# Nanobody substitutions against a cyclic nucleotide-binding protein

The target was a cyclic nucleotide-binding protein from Pseudomonadota, possibly a single domain of it: MADSRIKVVTMESSILNLFRYAENTQTFAAGETIFAEGTPGREMYVVLDGSVDIRVRDKTLDVAGPGGIFGEMALIDSSARSATAIAMEDCTLAPVDEKQFLRMVERNPLFSLNVMQVLADRLRRMDSMLSVG

Starting nanobody, numbered sequentially: QVQLQESGGGLVQAGGSLRLSCAVSGSGYIINIMDWYRQAPGKQRELVASLFSGGKTNYADSVKGRFTITRDNAKNTVYLQMNSLKPEDTAVYYCHARARPRGVYFGRSYYWGQGTQVTVSS

The predicted pose of the binder on its target:
């Protein structure tokens, strides 16, 4: 059976091209924990292939597919991990530390807007998850 | 553009069941998240259930174990099966979607249905 549905890594001219040359890509098998809520961390991640379940208090906050980002809070404010990230399938990730983050913003300021949009969306969903029913 | 239309609401006795449907129409979008929200008179709208791409689900604590969100891709319809209904479940239920245009990896649009009334009598 030939499944013609290709996992499309959307190569936005500015964002995913910066990750073409990521030297320290990391792989995770389906079901592996990438990091756990409350643990220390210094990097955010970009999903190059696969999908990641992002959980807060055992509830899924978001699912990040190719071109998606996660782990940004620990990079931005040096806090402990605010969520647990679990690979839903075999994944290839590009880690992004503070130095690389700043370089990506310098090369393409729209990268910072994309990160802010992810943060805003996740804050709104967190508020919805915490609402009293 | 995406359009959402709920159906299946109505009056039901406590302990009963209802299944809400959310018919999804439109083209050129990929839906990442489908939600059900509800709003009772005098209360804030609250998230009841979510279905993410890849099949993960979430439920509000007040409905966990009683409600089930599912999708029928052939009919392009999302369902909320509501069992063991209580008077506290009385509300207008809204279908909600987060989507992105096909071919654009980052970009978000949000869509709401019109709502369907669920009334649970004691």
């Amino acid at each position: 059976m030939a499944d013609s549905r290709i996992k499309v890594v959307t190569m936005e001219s500015s964002i995913l091209n910066l990750f073409r040359y990521a030297e320290n890509t990391q792989t995770f098998a389906a079901g592996e924990t990438i990091f756990a809520e409350g643990t220390p961390g210094r990097e955010m991640y970009v999903v190059l292939d696969g999908s990641v379940d992002i959980r807060v208090r055992d509830k899924t906050l978001d699912v990040a597919g190719p071109g998606g980002i996660f782990g940004e809070m620990a990079l931005i404010d040096s806090s402990a991990r605010s969520a647990t990230a679990i690979a839903m399938e075999d994944c290839t990730l590009a880690p992004v530390d503070e130095k690389q983050f700043l370089r990506m913003v310098e090369r393409n300021p729209l990268f910072s807007l994309n990160v802010m949009q992810v943060l805003a969306d996740r804050l709104r969903r967190m508020d919805s998850m915490l609402s009293v029913g | 553009q995406v359009q959402l239309q709920e159906s299946g609401g109505g009056l039901v006795q406590a302990g009963g069941s209802l299944r809400l449907s959310c018919a999804v129409s439109g083209s050129g979008y990929i839906i990442n998240i489908m939600d059900w929200y509800r709003q009772a008179p005098g209360k804030q709208r609250e998230l009841v259930a979510s279905l993410f791409s890849g099949g993960k689900t979430n439920y509000a604590d007040s409905v966990k174990g009683r409600f089930t969100i599912t999708r029928d891709n052939a009919k392009n319809t999302v369902y909320l099966q509501m069992n063991s209904l209580k008077p506290e479940d009385t509300a207008v239920y809204y279908c909600h979607a987060r989507a992105r245009p096909r071919g654009v990896y980052f970009g978000r649009s949000y869509y709401w249905g019109q709502g369907t009334q669920v009334t649970v009598s004691s």

All structures and binding outcomes here were computed, and none was measured.

## 1. M34A and R98S

With M34A and R98S, the nanobody ranked far below the starting design and had no reliable pose. R98 in CDR3 had formed salt bridges with target D62 and D121, whereas M34 had no stable target contact. Altered interface charge or disturbed packing within the nanobody could have been responsible.

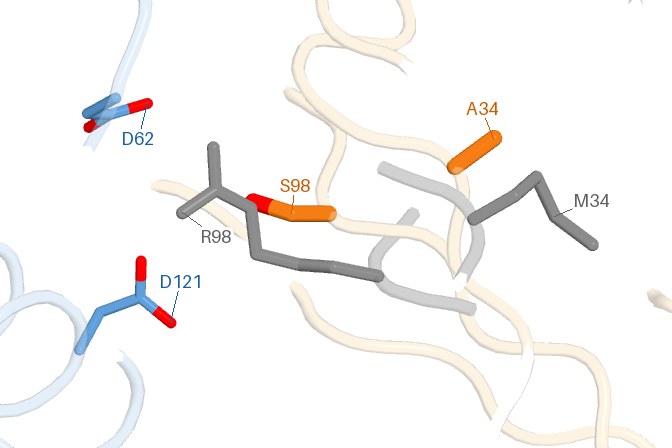
R98S and M34A with target D62 and D121; old side chains are gray, new ones orange and target residues blue. Here and below, any dashes link polar atoms that lie close in one sampled model; the text counts only contacts that most of the models share.

## 2. D35E and F52H

D35E with F52H was much less likely to bind, by the model, and its placement was uncertain. D35 in CDR1 had formed a salt bridge with target R125, while F52 in CDR2 had packed against target T60, L61, D62, V63 and R125. A longer acid or a more polar ring may have disrupted this cluster.

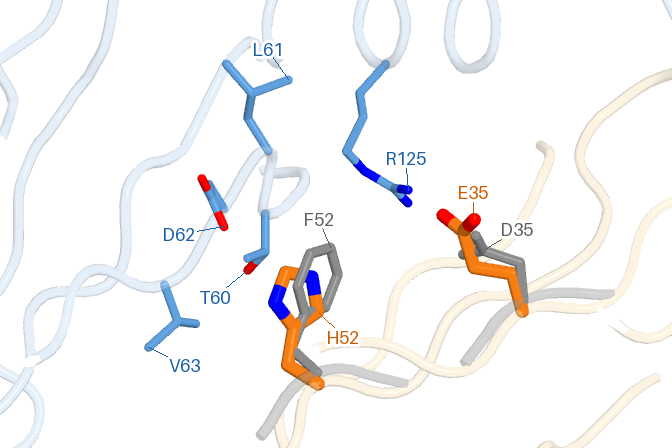
F52H and D35E overlaid on the earlier pose, with target T60–V63 and R125.

## 3. F52W

F52W alone was predicted to weaken binding sharply, leaving no dependable pose. Tryptophan is also aromatic, but its larger ring system probably did not fit between the target's T60–V63 strand and R125.

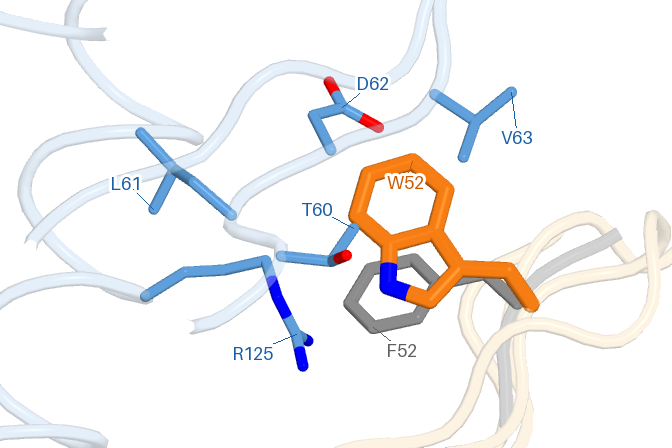
F52W overlaid on the earlier pose, with target T60–V63 and R125.

## 4. D35E and S50G

The design carrying D35E and S50G ranked much lower and could not be placed with confidence. Both substitutions altered partners of target R125: glutamate lengthened the salt-bridging side chain, and glycine removed the hydroxyl of S50, a hydrogen-bonding residue in CDR2. Their effects could not be separated.

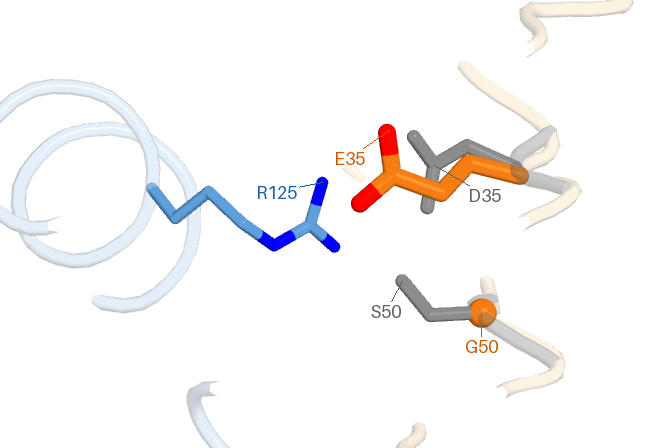
D35E and S50G overlaid on the earlier pose, with target R125.

## 5. F52H and S53R

Combining F52H with S53R made binding far less likely in the model, and no clear pose emerged. S53 had only grazed target V63 and M88. Arginine may have crowded that surface, although the weaker hydrophobic packing expected of histidine offered another explanation.

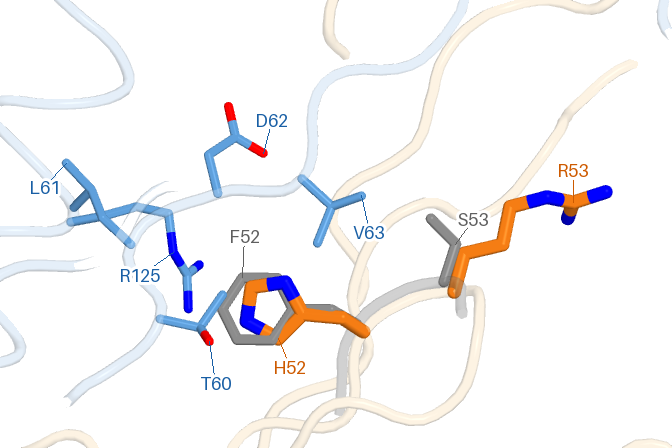
F52H and S53R overlaid on the earlier pose, with target T60–V63 and R125.

## 6. F52Y and Y110K

F52Y and Y110K together ranked lower, with an unresolved pose. Y110 in CDR3 had hydrogen-bonded to target D121 and R124. Lysine could have been repelled by R124, or the hydroxyl added at binder position 52 could have lacked room.

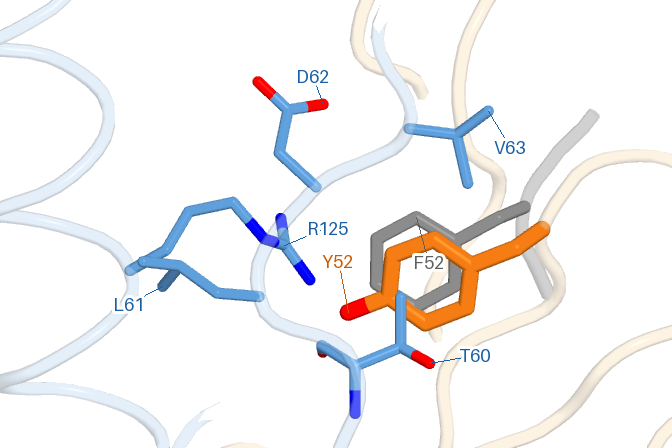
F52Y overlaid on the earlier pose, with target T60–V63 and R125.

## 7. D35E and G103S

For D35E with G103S, predicted binding was much weaker and the pose unreliable. G103 in CDR3 had made no consistent target contact. The recurrence of D35E in poorly ranked designs suggested that the salt bridge to target R125 needed aspartate's shorter reach, but that substitution was never tested alone.

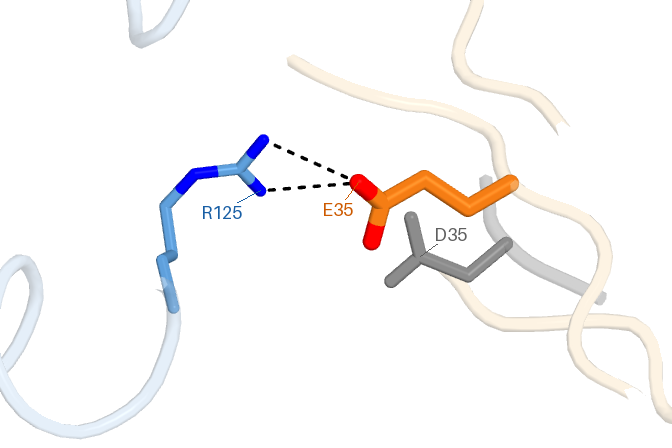
D35E with target R125.

## 8. N32D and V104I

N32D and V104I raised the ranking, and this design replaced the starting nanobody as the incumbent. Binder position 32 had no persistent target contact before or after, and I104 gained only a glancing one with target T10. Meanwhile, binder R108 lost its salt bridge to target D62 and its packing on D121. These contacts did not explain the improvement.

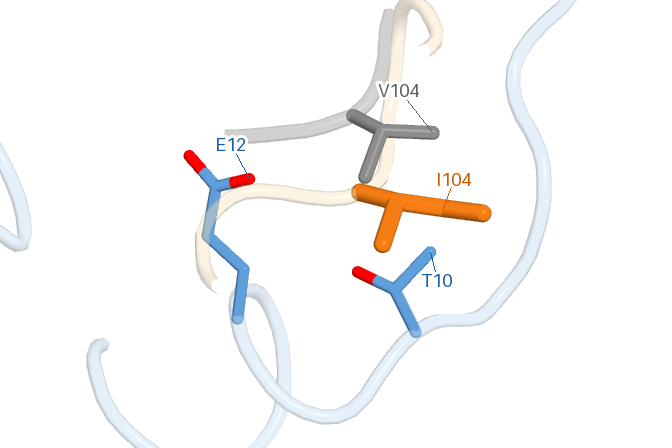
V104I with target T10 and E12.

## 9. I33D and N58T

I33D with N58T ranked below the incumbent. I33 had packed on target R125, whereas aspartate sat near the like charge of target D62, probably unfavorably. N58 had packed on target K59 and T60 and hydrogen-bonded to the T60 backbone; threonine kept only the T60 packing. The pose shifted, breaking the backbone hydrogen bond between binder Y59 and target K59.

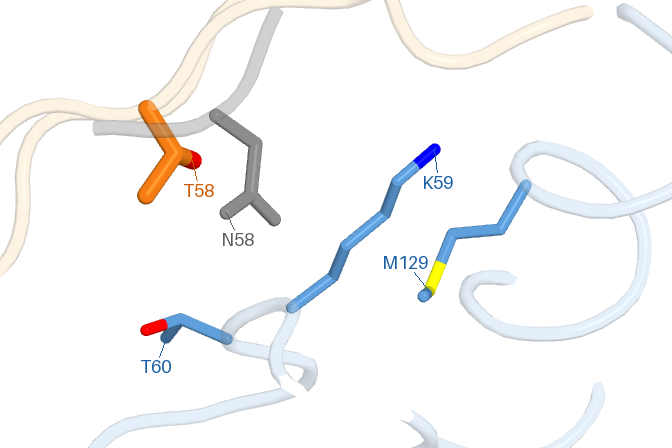
N58T with target K59, T60 and M129.

## 10. F52L and G103I

The model judged the design with F52L and G103I less likely to bind. Of the target surface that F52 had covered, leucine packed only on D62, suggesting that a flat ring fitted better. I103 lost the backbone hydrogen bond that G103 made to target T10 in the incumbent. The pose also moved, detaching binder Y59 and D61 from target K59.

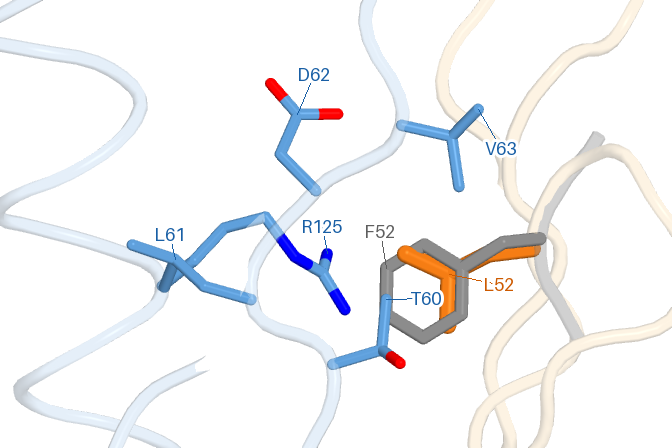
F52L with target T60–V63 and R125.

## 11. S50R and F106Y

S50R and F106Y caused a steep fall in rank, with no trustworthy pose. Arginine put a long, positive side chain where serine had hydrogen-bonded to target R125, inviting repulsion. Tyrosine added a hydroxyl to the CDR3 ring that had packed on target I15 and N114. Either could have contributed.

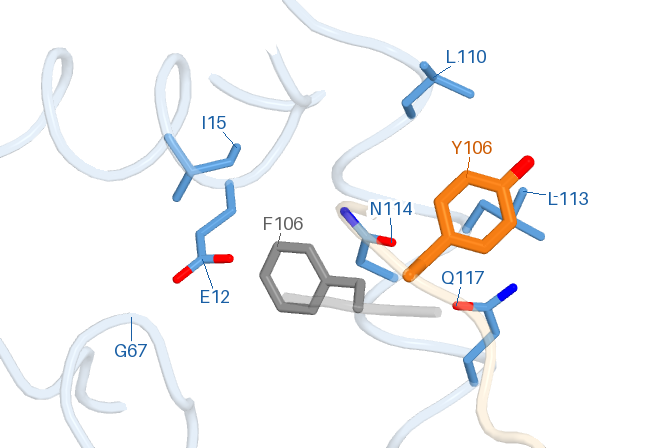
S50R and F106Y variant overlaid on the earlier pose, showing F106Y with target E12, I15, N114 and neighbors.

## 12. S50N

On its own, S50N was predicted to weaken binding. Serine's hydrogen bond to target R125 gave way to a marginal contact. In the shifted pose, binder F52 no longer packed on R125, and binder Y59 lost its backbone bond to target K59. The site appeared to suit a small hydroxyl better than a bulkier amide.

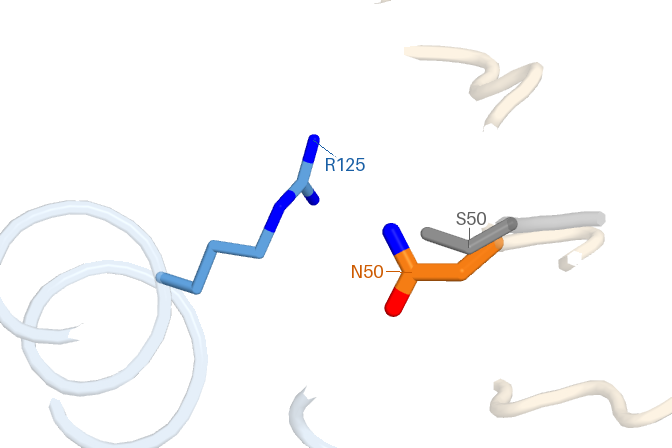
S50N with target R125.

## 13. K56P

K56P was predicted to strengthen binding and was carried into the new incumbent. In CDR2, K56 had formed a salt bridge with target D53 but lay near the positive target R55. Proline gave up D53, kept the packing on target T60 and M88, and added V63. Nonpolar packing, relief of repulsion or a stiffer loop may have outweighed the lost salt bridges, which included that of binder D61 with target K59.

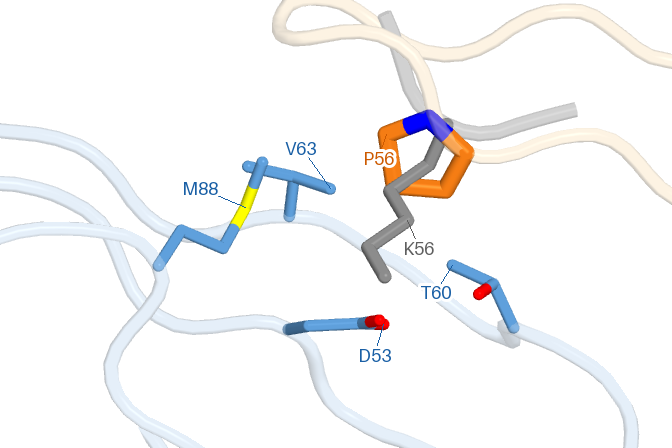
K56P with target D53, T60, V63 and M88.

## 14. I33D and P56N

With I33D and P56N, the design ranked far beneath the incumbent and lacked a credible pose. Polar side chains replaced nonpolar ones that had rested on target R125 (I33) and on target T60, V63 and M88 (P56). Loss of that packing was a plausible cause, though neither substitution was isolated.

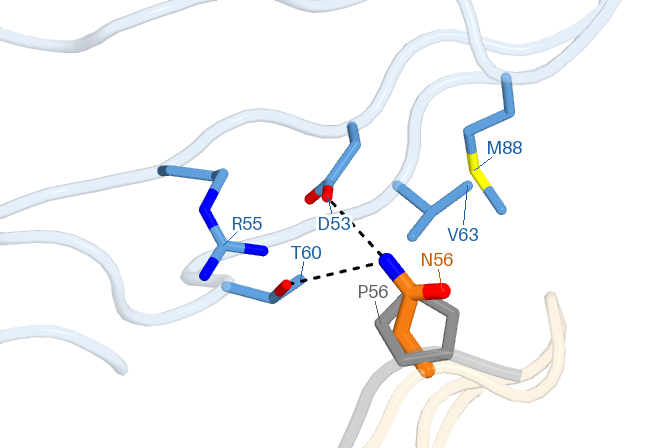
P56N with target D53, R55, T60, V63 and M88.

## 15. F52N and I104W

F52N plus I104W was far less likely to bind, according to the model, which could not settle on a pose. I104 had no stable target contact in the incumbent, although tryptophan's bulk could still have interfered. Asparagine removed the ring spanning target T60–V63 and R125, and the result was consistent with earlier F52 replacements.

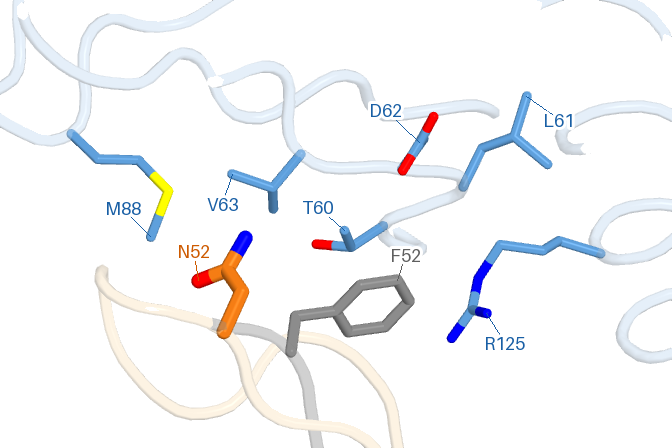
F52N with target T60–V63, M88 and R125.

## 16. Y59I and R98H

Y59I and R98H left the ranking essentially unchanged, so the incumbent was retained. I59 preserved the hydrogen bond to target K59, as expected for a backbone interaction, and binder D61 regained its salt bridge to that lysine. H98 exchanged arginine's salt bridges with target D62 and D121 for a hydrogen bond to R125, suggesting that they were replaceable.

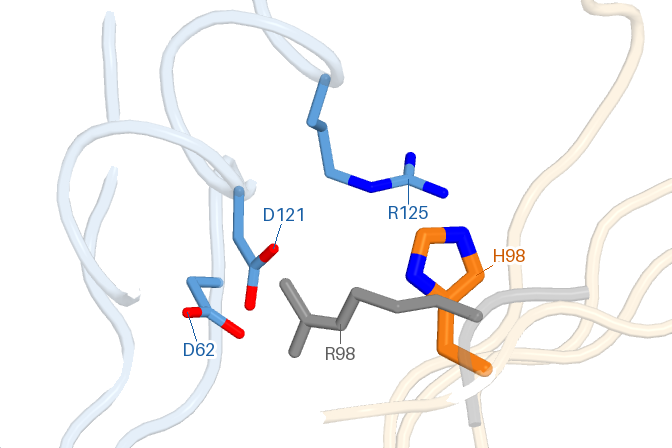
R98H with target D62, D121 and R125.

## 17. R98E and G107A

R98E with G107A was more likely to bind, by the model, and became the incumbent. The charge reversal traded salt bridges with target D62 and D121 for one with R125. A107 lightly contacted target E12 and Q117, where glycine had made no lasting contact. Better charge pairing with R125 may have helped, but so may a less flexible CDR3. With histidine and glutamate both accommodated at binder position 98, the result of design 1 might have reflected M34A or a poor fit specific to serine.

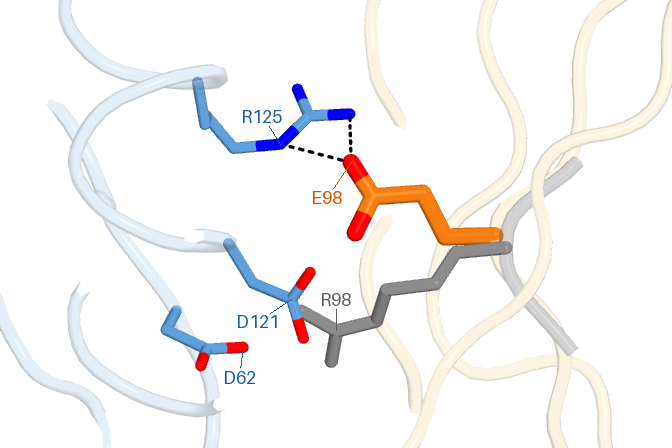
R98E with target D62, D121 and R125.

## 18. F52V and F106Y

F52V and F106Y ranked much lower than the incumbent and yielded no convincing pose. Valine was probably too small to span the target strand and R125. F106 had packed against target E12, I15, I69, N114 and V118, a partly hydrophobic site that might not accept a hydroxyl. F106Y was never tested alone, so its cost remained uncertain.

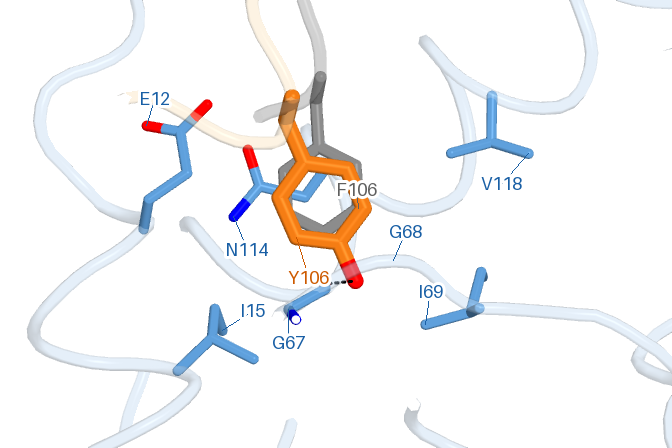
F106Y with target E12, I15, I69, N114, V118 and neighbors.

## What the predictions favored

Design 17, carrying N32D, K56P, R98E, V104I and G107A, was best overall. It ranked far above the starting nanobody and had a confidently predicted interface.

Final sequence: QVQLQESGGGLVQAGGSLRLSCAVSGSGYIIDIMDWYRQAPGKQRELVASLFSGGPTNYADSVKGRFTITRDNAKNTVYLQMNSLKPEDTAVYYCHAEARPRGIYFARSYYWGQGTQVTVSS

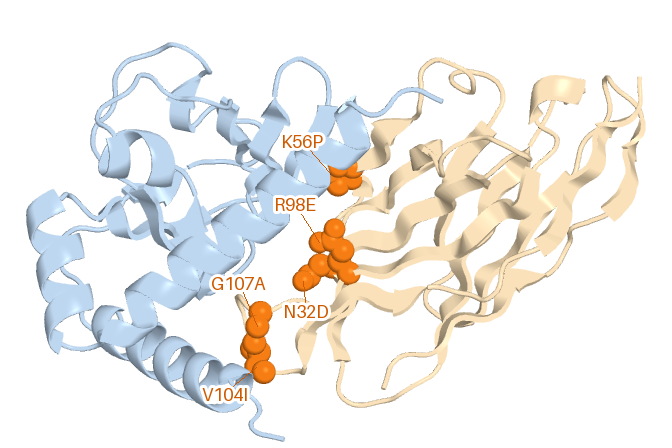
The final complex, with the target pale blue, the binder pale orange and side chains differing from the start as orange spheres.

The predictions favored surrounding target R125 with acidic side chains at binder positions 35 and 98, a small hydroxyl at 50 and nonpolar packing from I33 and F52. Along the target's K59–V63 strand, they favored phenylalanine at 52, proline at 56 and hydrogen bonds from N58 and the backbone of binder residue 59.

Elsewhere in the final model, binder Y105 and F106 supplied aromatic packing around target E12, I15 and L16, and I104 packed on target V9. Binder R108 paired with target D62, Y110 hydrogen-bonded to target D121, and framework Y37 and L47 met target S128.

The changes to avoid, by these predictions, were replacing F52 and enlarging S50, each supported by a single substitution. D35E, I33D and F106Y were also suspect, although they appeared only alongside other changes.